# Tuning a helical minibinder against a lipoyl-binding domain-containing protein

The modelled binding surface on this target, a lipoyl-binding domain-containing protein from a Rhodothermaceae bacterium, spanned a largely hydrophobic face of strands, an adjoining helix, and a patch near the C-terminus. A 70-residue, three-helix binder laid its first helix on the strands and covered the rest with the other two.

Target sequence: MTKNFLIEVGDERIPVAQSQNKLFINGREADVSLVELGPKLYSLLLGNSSHVIHIADQTDTCITLTVDGQPFVANFVSERSKLIERYGQQKTVQKTTTELRAPMLGLVTQVLVNPGDRVVPGQGLVVLEAMKMENELRSPTEGRISQVYVHEGESVTVNAILVEFEI

Starting binder: SPPPSIAELGREIAAALGAVLRNDEHERRRLEEILRQSRERLARIPDTEANRNARRYLERQIAEIERELQ

This is the structural model for those sequences.
């Protein structure tokens, strides 16, 4: 059974396939042996060459490492990584939420914030066009945006939830 | 054929390690957490006309994650 990965390093997307005990890098078979030398430190044998690997950091979607002292960032390119990137910045507020709601029927012309943003009172969040007038809807409070429920070009009704805050 | 440059070899090694060290279970757990949070948020939002856009947003998010975790 072959596992196929797509890994982005710099500007290059490198296909890697794994089948049984064989690894294919960029379509070419590679004889790879990896030995842990200590925490986050490995010796990699690739064909006839030996390399020292240090893992500096690992996140949900990437690994930061060095190969013989040279730094690299390897990003996972997958549907799971895409969903984590898209939705992973949204946080659930435990007890208390505050919401920005539409005061009138209108068209959302601008969304000025993203989930995770910190905001201050009076900061513009969403621009709503109604009756040929643009209305900039502003934060009533200091907080962090937990969710944004609208996108530019969307029509909303009175009291539609536009934005949630974590206080 | 010409041998790979040091930079090209380093990038291929980094990609190989990225694939070998990838933790599919970690990604799954992260998506399950996001899914749980989305379901909890949806449950707190009453099914009214005013909330329809927010509920649809969350339902689509839940469906996308569920499809991937299947």
């Amino acid at each position: 059974m072959t596992k196929n990965f797509l890994i982005e390093v710099g500007d290059e997307r490198i296909p890697v396939a794994q089948s049984q005990n064989k690894l294919f890098i960029n379509g070419r078979e590679a004889d790879v042996s990896l030995v842990e030398l200590g925490p986050k430190l490995y010796s990699l044998l690739l064909g006839n060459s030996s390399h020292v690997i240090h893992i500096a950091d690992q996140t949900d979607t990437c690994i930061t490492l060095t190969v013989d002292g040279q730094p690299f960032v390897a990003n996972f390119v997958s549907e799971r990584s895409k969903l984590i990137e898209r939705y992973g910045q949204q946080k659930t507020v435990q007890k208390t939420t505050t919401e920005l709601r539409a005061p009138m029927l209108g068209l959302v012309t601008q969304v000025l914030v993203n989930p995770g943003d910190r905001v201050v009172p009076g900061q513009g969040l969403v621009v709503l066009e109604a009756m040929k007038m643009e209305n900039e809807l502003r934060s009533p409070t200091e907080g962090r945006i937990s969710q944004v429920y609208v996108h530019e070009g969307e029509s909303v009704t009175v009291n539609a939830i536009l934005v949630e805050f974590e206080i | 054929s010409p041998p790979p440059s040091i930079a090209e070899l380093g990038r291929e090694i980094a990609a190989a390690l990225g694939a070998v060290l990838r933790n599919d279970e970690h990604e799954r757990r992260r998506l399950e957490e996001i899914l749980r949070q989305s379901r909890e948020r949806l449950a707190r939002i009453p099914d009214t006309e005013a909330n329809r856009n927010a509920r649809r947003y969350l339902e689509r998010q839940i469906a996308e994650i569920e499809r991937e975790l299947q």

Nothing was tested at the bench, so all structures and binding effects here are computed predictions. Each variant was built on the working design, meaning the best so far, and its replacements were kept only if it improved on that design.

## 1. A15M and E64M

Binder A15 sat against target I7 and I14, while binder E64 formed a salt bridge with target R86 and a hydrogen bond with Y87. The variant gave a predicted loss. It could not be placed reliably on the target. Crowding at position 15 or removal of the polar links could have been responsible.

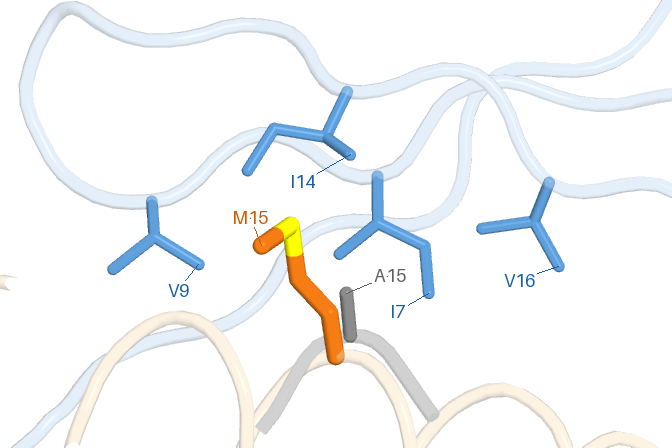
A15M near target I7, V9, I14 and V16, with the old side chain gray, the new one orange and target residues blue. The close-ups each come from a single predicted structure, whose polar contacts are dashed; the text counts only contacts that most of the models share.

## 2. L17M and N23G

In helix 1, L17 touched target L34, I53 and L65, whereas binder loop residue N23 had no consistent partner. A predicted gain made this the working design. Methionine kept leucine's partners and added target Y42 and L44, while glycine only grazed target F5. The flexible methionine may have fitted the hydrophobic face better, though glycine could also have eased the turn.

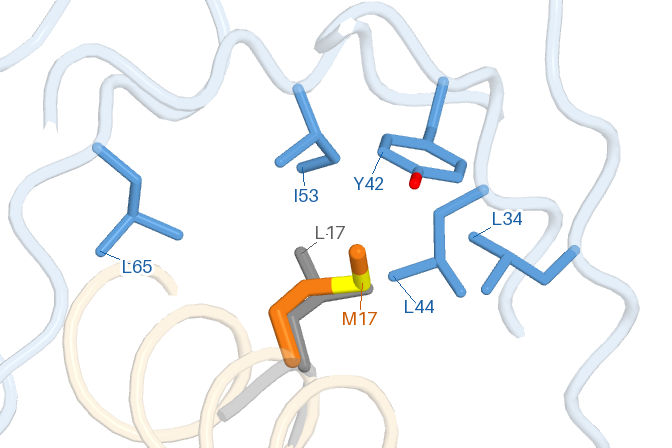
L17M among target L34, Y42, L44, I53 and L65.

## 3. R22V and R28D

Binder R22 hydrogen-bonded to the target backbone at T59 and D60 and touched F76, while binder R28 sat near the like-charged target R80. Replacing both brought a predicted loss. Aspartate did form a salt bridge with R80, but valine, touching target Q58 and F76, gave up the backbone bonds, which may have cost more.

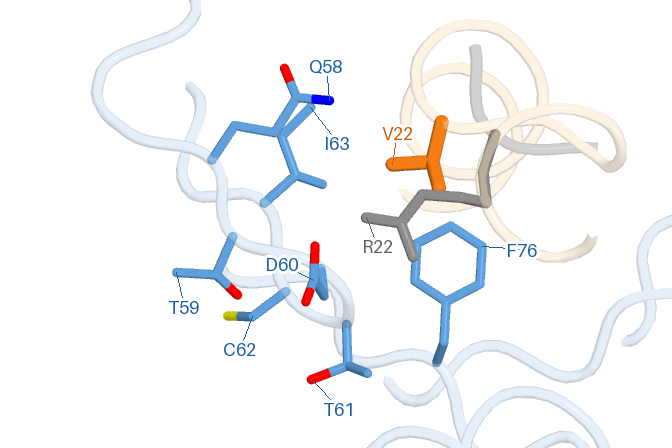
R22V beside target Q58 through I63 and F76.

## 4. P4T and E12L

Binder P4 brushed target R28, and binder E12 made a salt bridge with that arginine, hydrogen-bonded to target N26 and touched I25. The result was a predicted loss. Threonine found no lasting partner, leucine moved onto target L46, H51 and V67, and the binder shifted, losing its R11 contacts. The glutamate's polar links probably helped hold helix 1 in register.

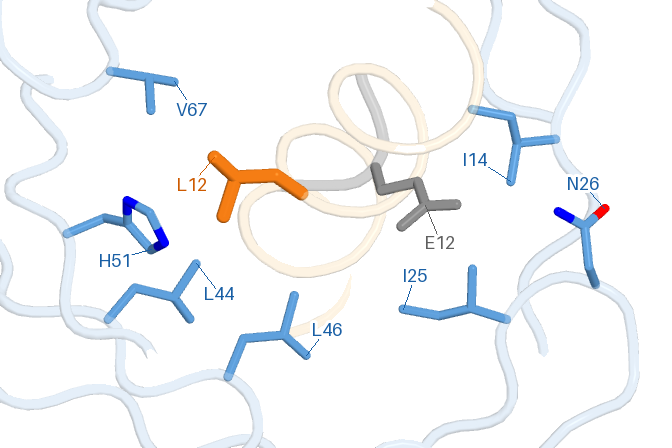
E12L with target I25, N26, L46, H51 and V67.

## 5. A14I and A19L

Both alanines lay in helix 1, with A14 facing target V9, L65 and F72, and A19 facing target F5 and V16. The predicted loss was large. No dependable pose emerged, suggesting that at least one site lacked room for a bigger side chain, even a hydrophobic one.

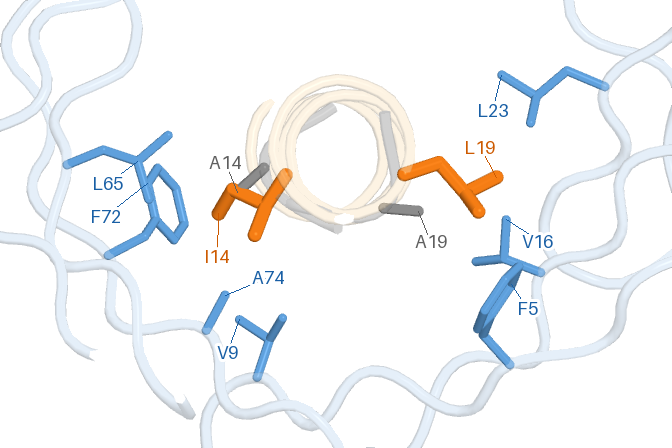
A14I and A19L amid target F5, V9, V16, L65 and F72.

## 6. E12Y

Binder E12, still linked to target I25, N26 and R28, was replaced alone. This produced a predicted loss. Tyrosine lay against target I25 and L46 without the hydrogen bond or salt bridge, and binder I13 and A16 lost some packing. Aromatic bulk was apparently a poor substitute for the acid's polar interactions.

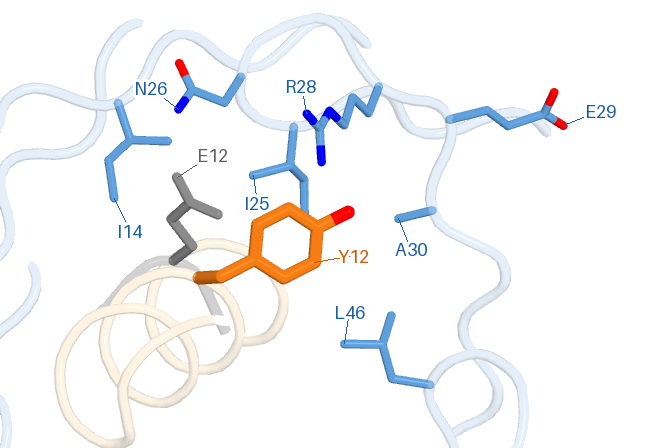
E12Y near target I25, N26, R28 and L46.

## 7. L21K and R60D

Binder L21 rested on target Y42, I55 and I63, while R60 in helix 3 had no regular target partner. Predicted binding was essentially unchanged, and neither replacement was kept. Lysine still touched Y42 and I55 and hydrogen-bonded to Y42, perhaps offsetting the lost packing.

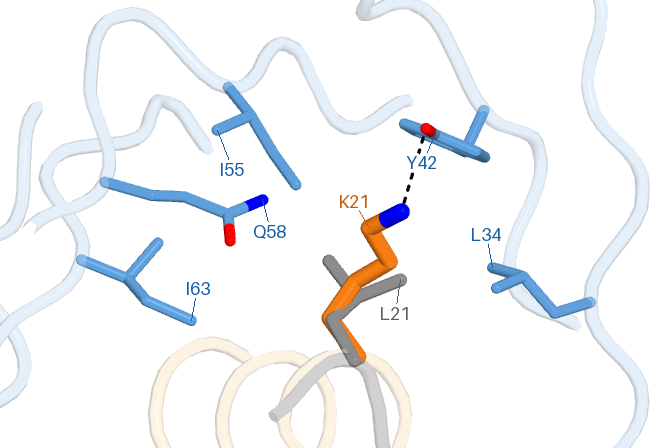
L21K beside target Y42, I55 and I63.

## 8. G18T, N53H, A54R and Y57F

Binder G18 only skimmed target I7, I63 and F76. In helix 3, N53 grazed target Y149, V150 and E154, A54 touched target Y149 and I161, and Y57 touched Y149 and hydrogen-bonded to target Q90. Together the replacements delivered a predicted gain, and all were carried forward.

Threonine settled against target I7, I63, A74 and F76, and histidine against V150 and V156. Arginine added salt bridges to target E99 and E164, while phenylalanine met Y87, Q147 and Y149. Fuller packing and charge pairing plausibly helped, but no single replacement can be credited.

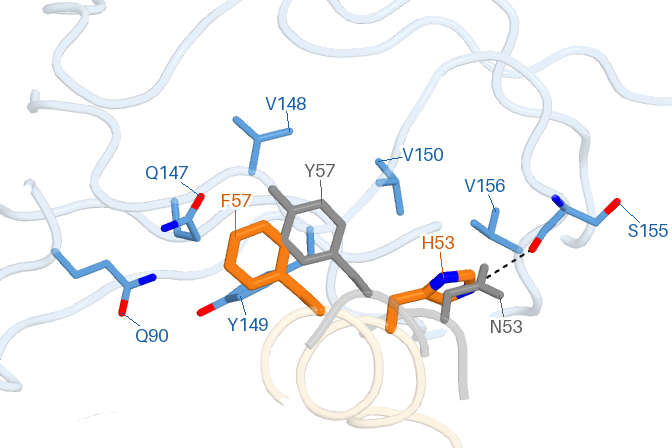
N53H and Y57F with target Q90, Q147, Y149, V150 and V156.

## 9. E49D

E49, early in the binder's third helix, hydrogen-bonded to target T157. Shortening it made little predicted difference, so glutamate stayed. Aspartate held no persistent contact, which suggests that this bond contributed little.

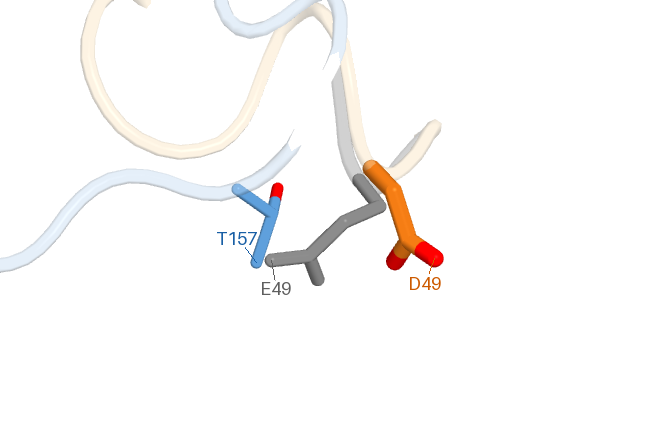
E49D next to target T157.

## 10. L31D, H53F, Q61T and I65V

Binder L31 lay on the target helix at R80, L83 and I84. Binder H53 touched target V150 and V156, and binder Q61 and I65 both met target Y87. A large predicted loss followed. The model found no convincing placement. Putting a charge against L83 and I84 is a plausible cause, though the other replacements cannot be cleared.

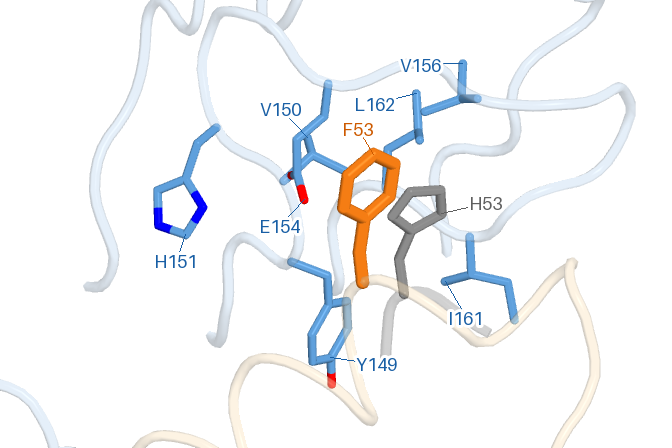
H53F, overlaid on the earlier design's pose, near target V150, E154 and V156.

## 11. E12R, A19D, L21A and I34N

Binder E12 paired with target R28, binder A19 touched target V16, and binder L21 covered target Y42, I55 and I63. In helix 2, I34 met target I84, Y87 and G88. This set suffered a large predicted loss. With no trustworthy pose, the likely reasons come from chemistry alone: arginine would face a like charge, and the other replacements would weaken hydrophobic packing.

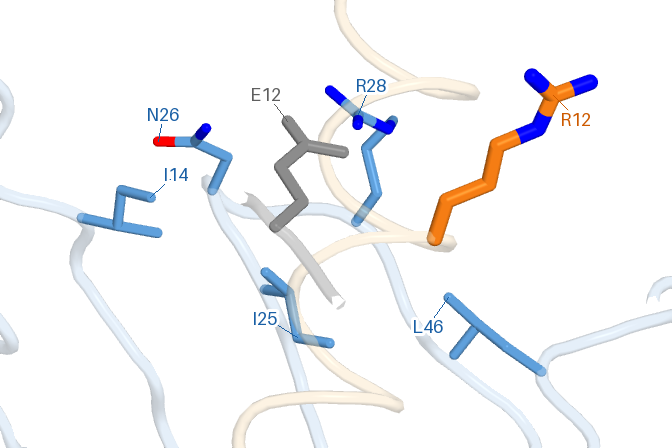
E12R, overlaid on the earlier design's pose, near target I25, N26 and R28.

## 12. Q61A

Q61 in helix 3 leaned on target Y87. Trimming it yielded a predicted gain, and alanine joined the working design. It still touched Y87, and some contacts elsewhere disappeared, so the contacts do not explain the result. Alanine's strong preference for helices may have contributed.

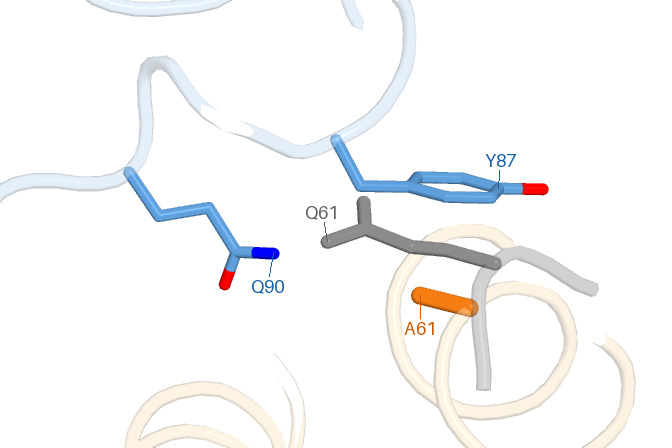
Q61A beside target Y87 and Q90.

## 13. R22L and E27Q

Binder R22 hydrogen-bonded to target Q58 and the T59 and D60 backbone, and touched I63 and F76. Binder E27 lay against target F76, R80 and I84 and hydrogen-bonded to S78. The pair earned a predicted gain and was kept.

Leucine spread across target Q58 and D60 through I63. Glutamine retained glutamate's partners and added a hydrogen bond to the target S81 backbone. Arginine's bonds were evidently dispensable here. Leucine may have compensated with packing that the shorter valine in variant 3 lacked, although each came with a different second replacement.

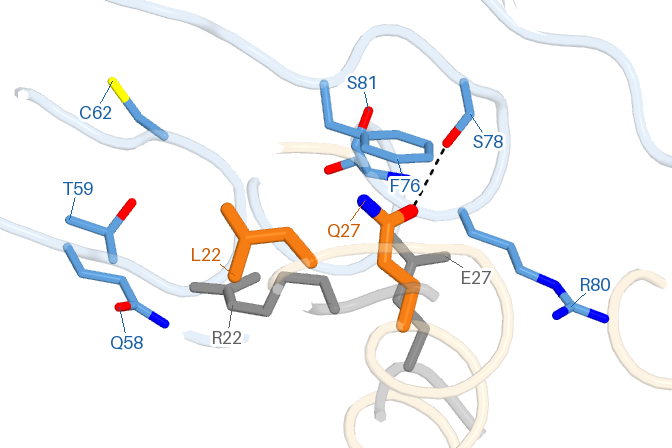
R22L and E27Q with target Q58, C62, F76, S78, R80 and S81.

## 14. H53Y and R54K

Binder H53 contacted target V150, E154 and V156, and binder R54 formed salt bridges with target E99 and E164. The prediction stayed about level, leaving the working design as it was. Lysine preserved the bridges, while tyrosine traded target E154 for A160 and a backbone bond to S155, apparently an even exchange.

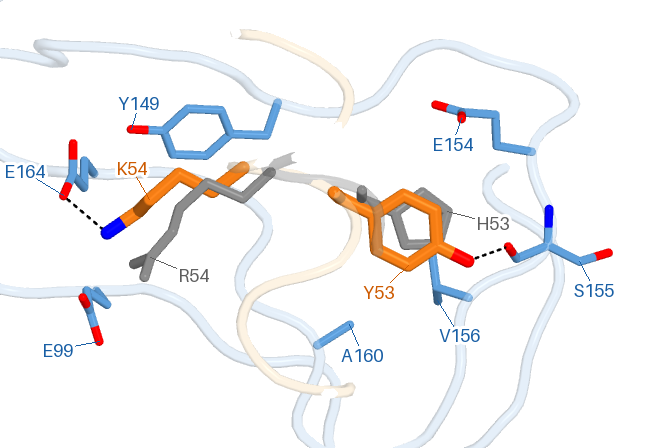
H53Y and R54K among target E99, E154, S155, V156, A160 and E164.

## 15. I13Y and L69F

Binder I13 touched target H51 and V67, and binder L69 just reached target R80. Neither a clear gain nor a clear loss was predicted, and the pair was dropped. Tyrosine added packing with target L44 and L46 and backbone bonds to L46 and S49, while phenylalanine rested on R80. Binder E12 lost its bond to target N26, however, which may have helped cancel any benefit.

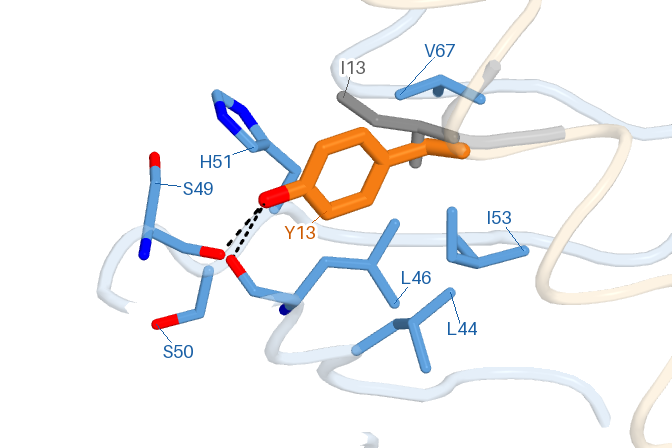
I13Y near target L44, L46, S49, H51 and V67.

## 16. A14L and A19N

Binder A14 was tucked against target L65 and F72, and binder A19 against target L23. The variant showed a large predicted loss. Leucine touched target V9 and F72 but not L65, asparagine hydrogen-bonded to target Q18, and the contacts of binder R11 and E12 were disturbed. As in variant 5, larger side chains probably kept helix 1 from seating properly.

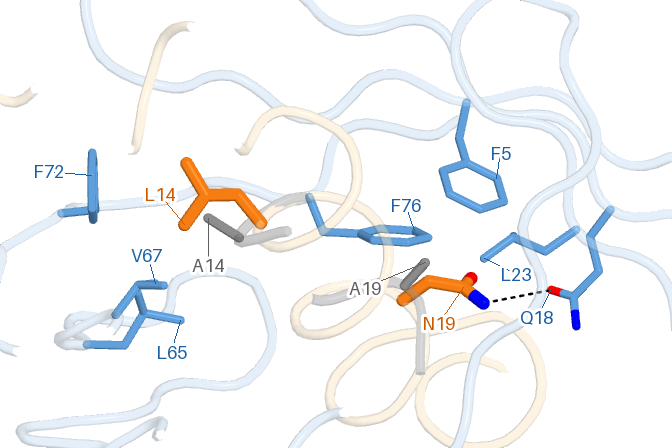
A14L and A19N with target Q18, L23, L65 and F72.

## What the predictions favor

Variant 13 was the best overall, with a confidently modelled interface and a large predicted gain over the start. It carried L17M, G18T, R22L, N23G, E27Q, N53H, A54R, Y57F and Q61A.

Final binder: SPPPSIAELGREIAAAMTAVLLGDEHQRRRLEEILRQSRERLARIPDTEANRHRRRFLERAIAEIERELQ

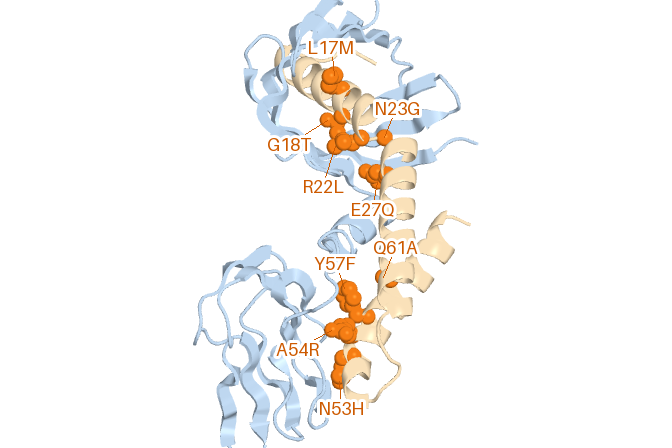
The final complex, with the target pale blue, the binder pale orange and side chains that differ from the start as orange spheres.

On the target's strands, the predictions favor a closely seated helix, with alanines at binder positions 14, 15 and 19, methionine at 17, threonine at 18 and leucine at 22. Glutamate is preferred at binder position 12, facing target N26 and R28.

Along the target helix, they favor glutamine at binder position 27, hydrophobic residues at 31, 34 and 57, alanine at 61 and an acid at 64. At the C-terminal patch, they favor a ring at binder position 53 and a positive charge at 54, opposite target E99 and E164.

Most of these preferences rest on combined replacements, with those at 12 and 61 the best isolated. The predictions argue against enlarging the close-packed alanines, removing the acid at 12, or putting short polar side chains at 31 and 34. Extra contacts alone did not guarantee a predicted gain.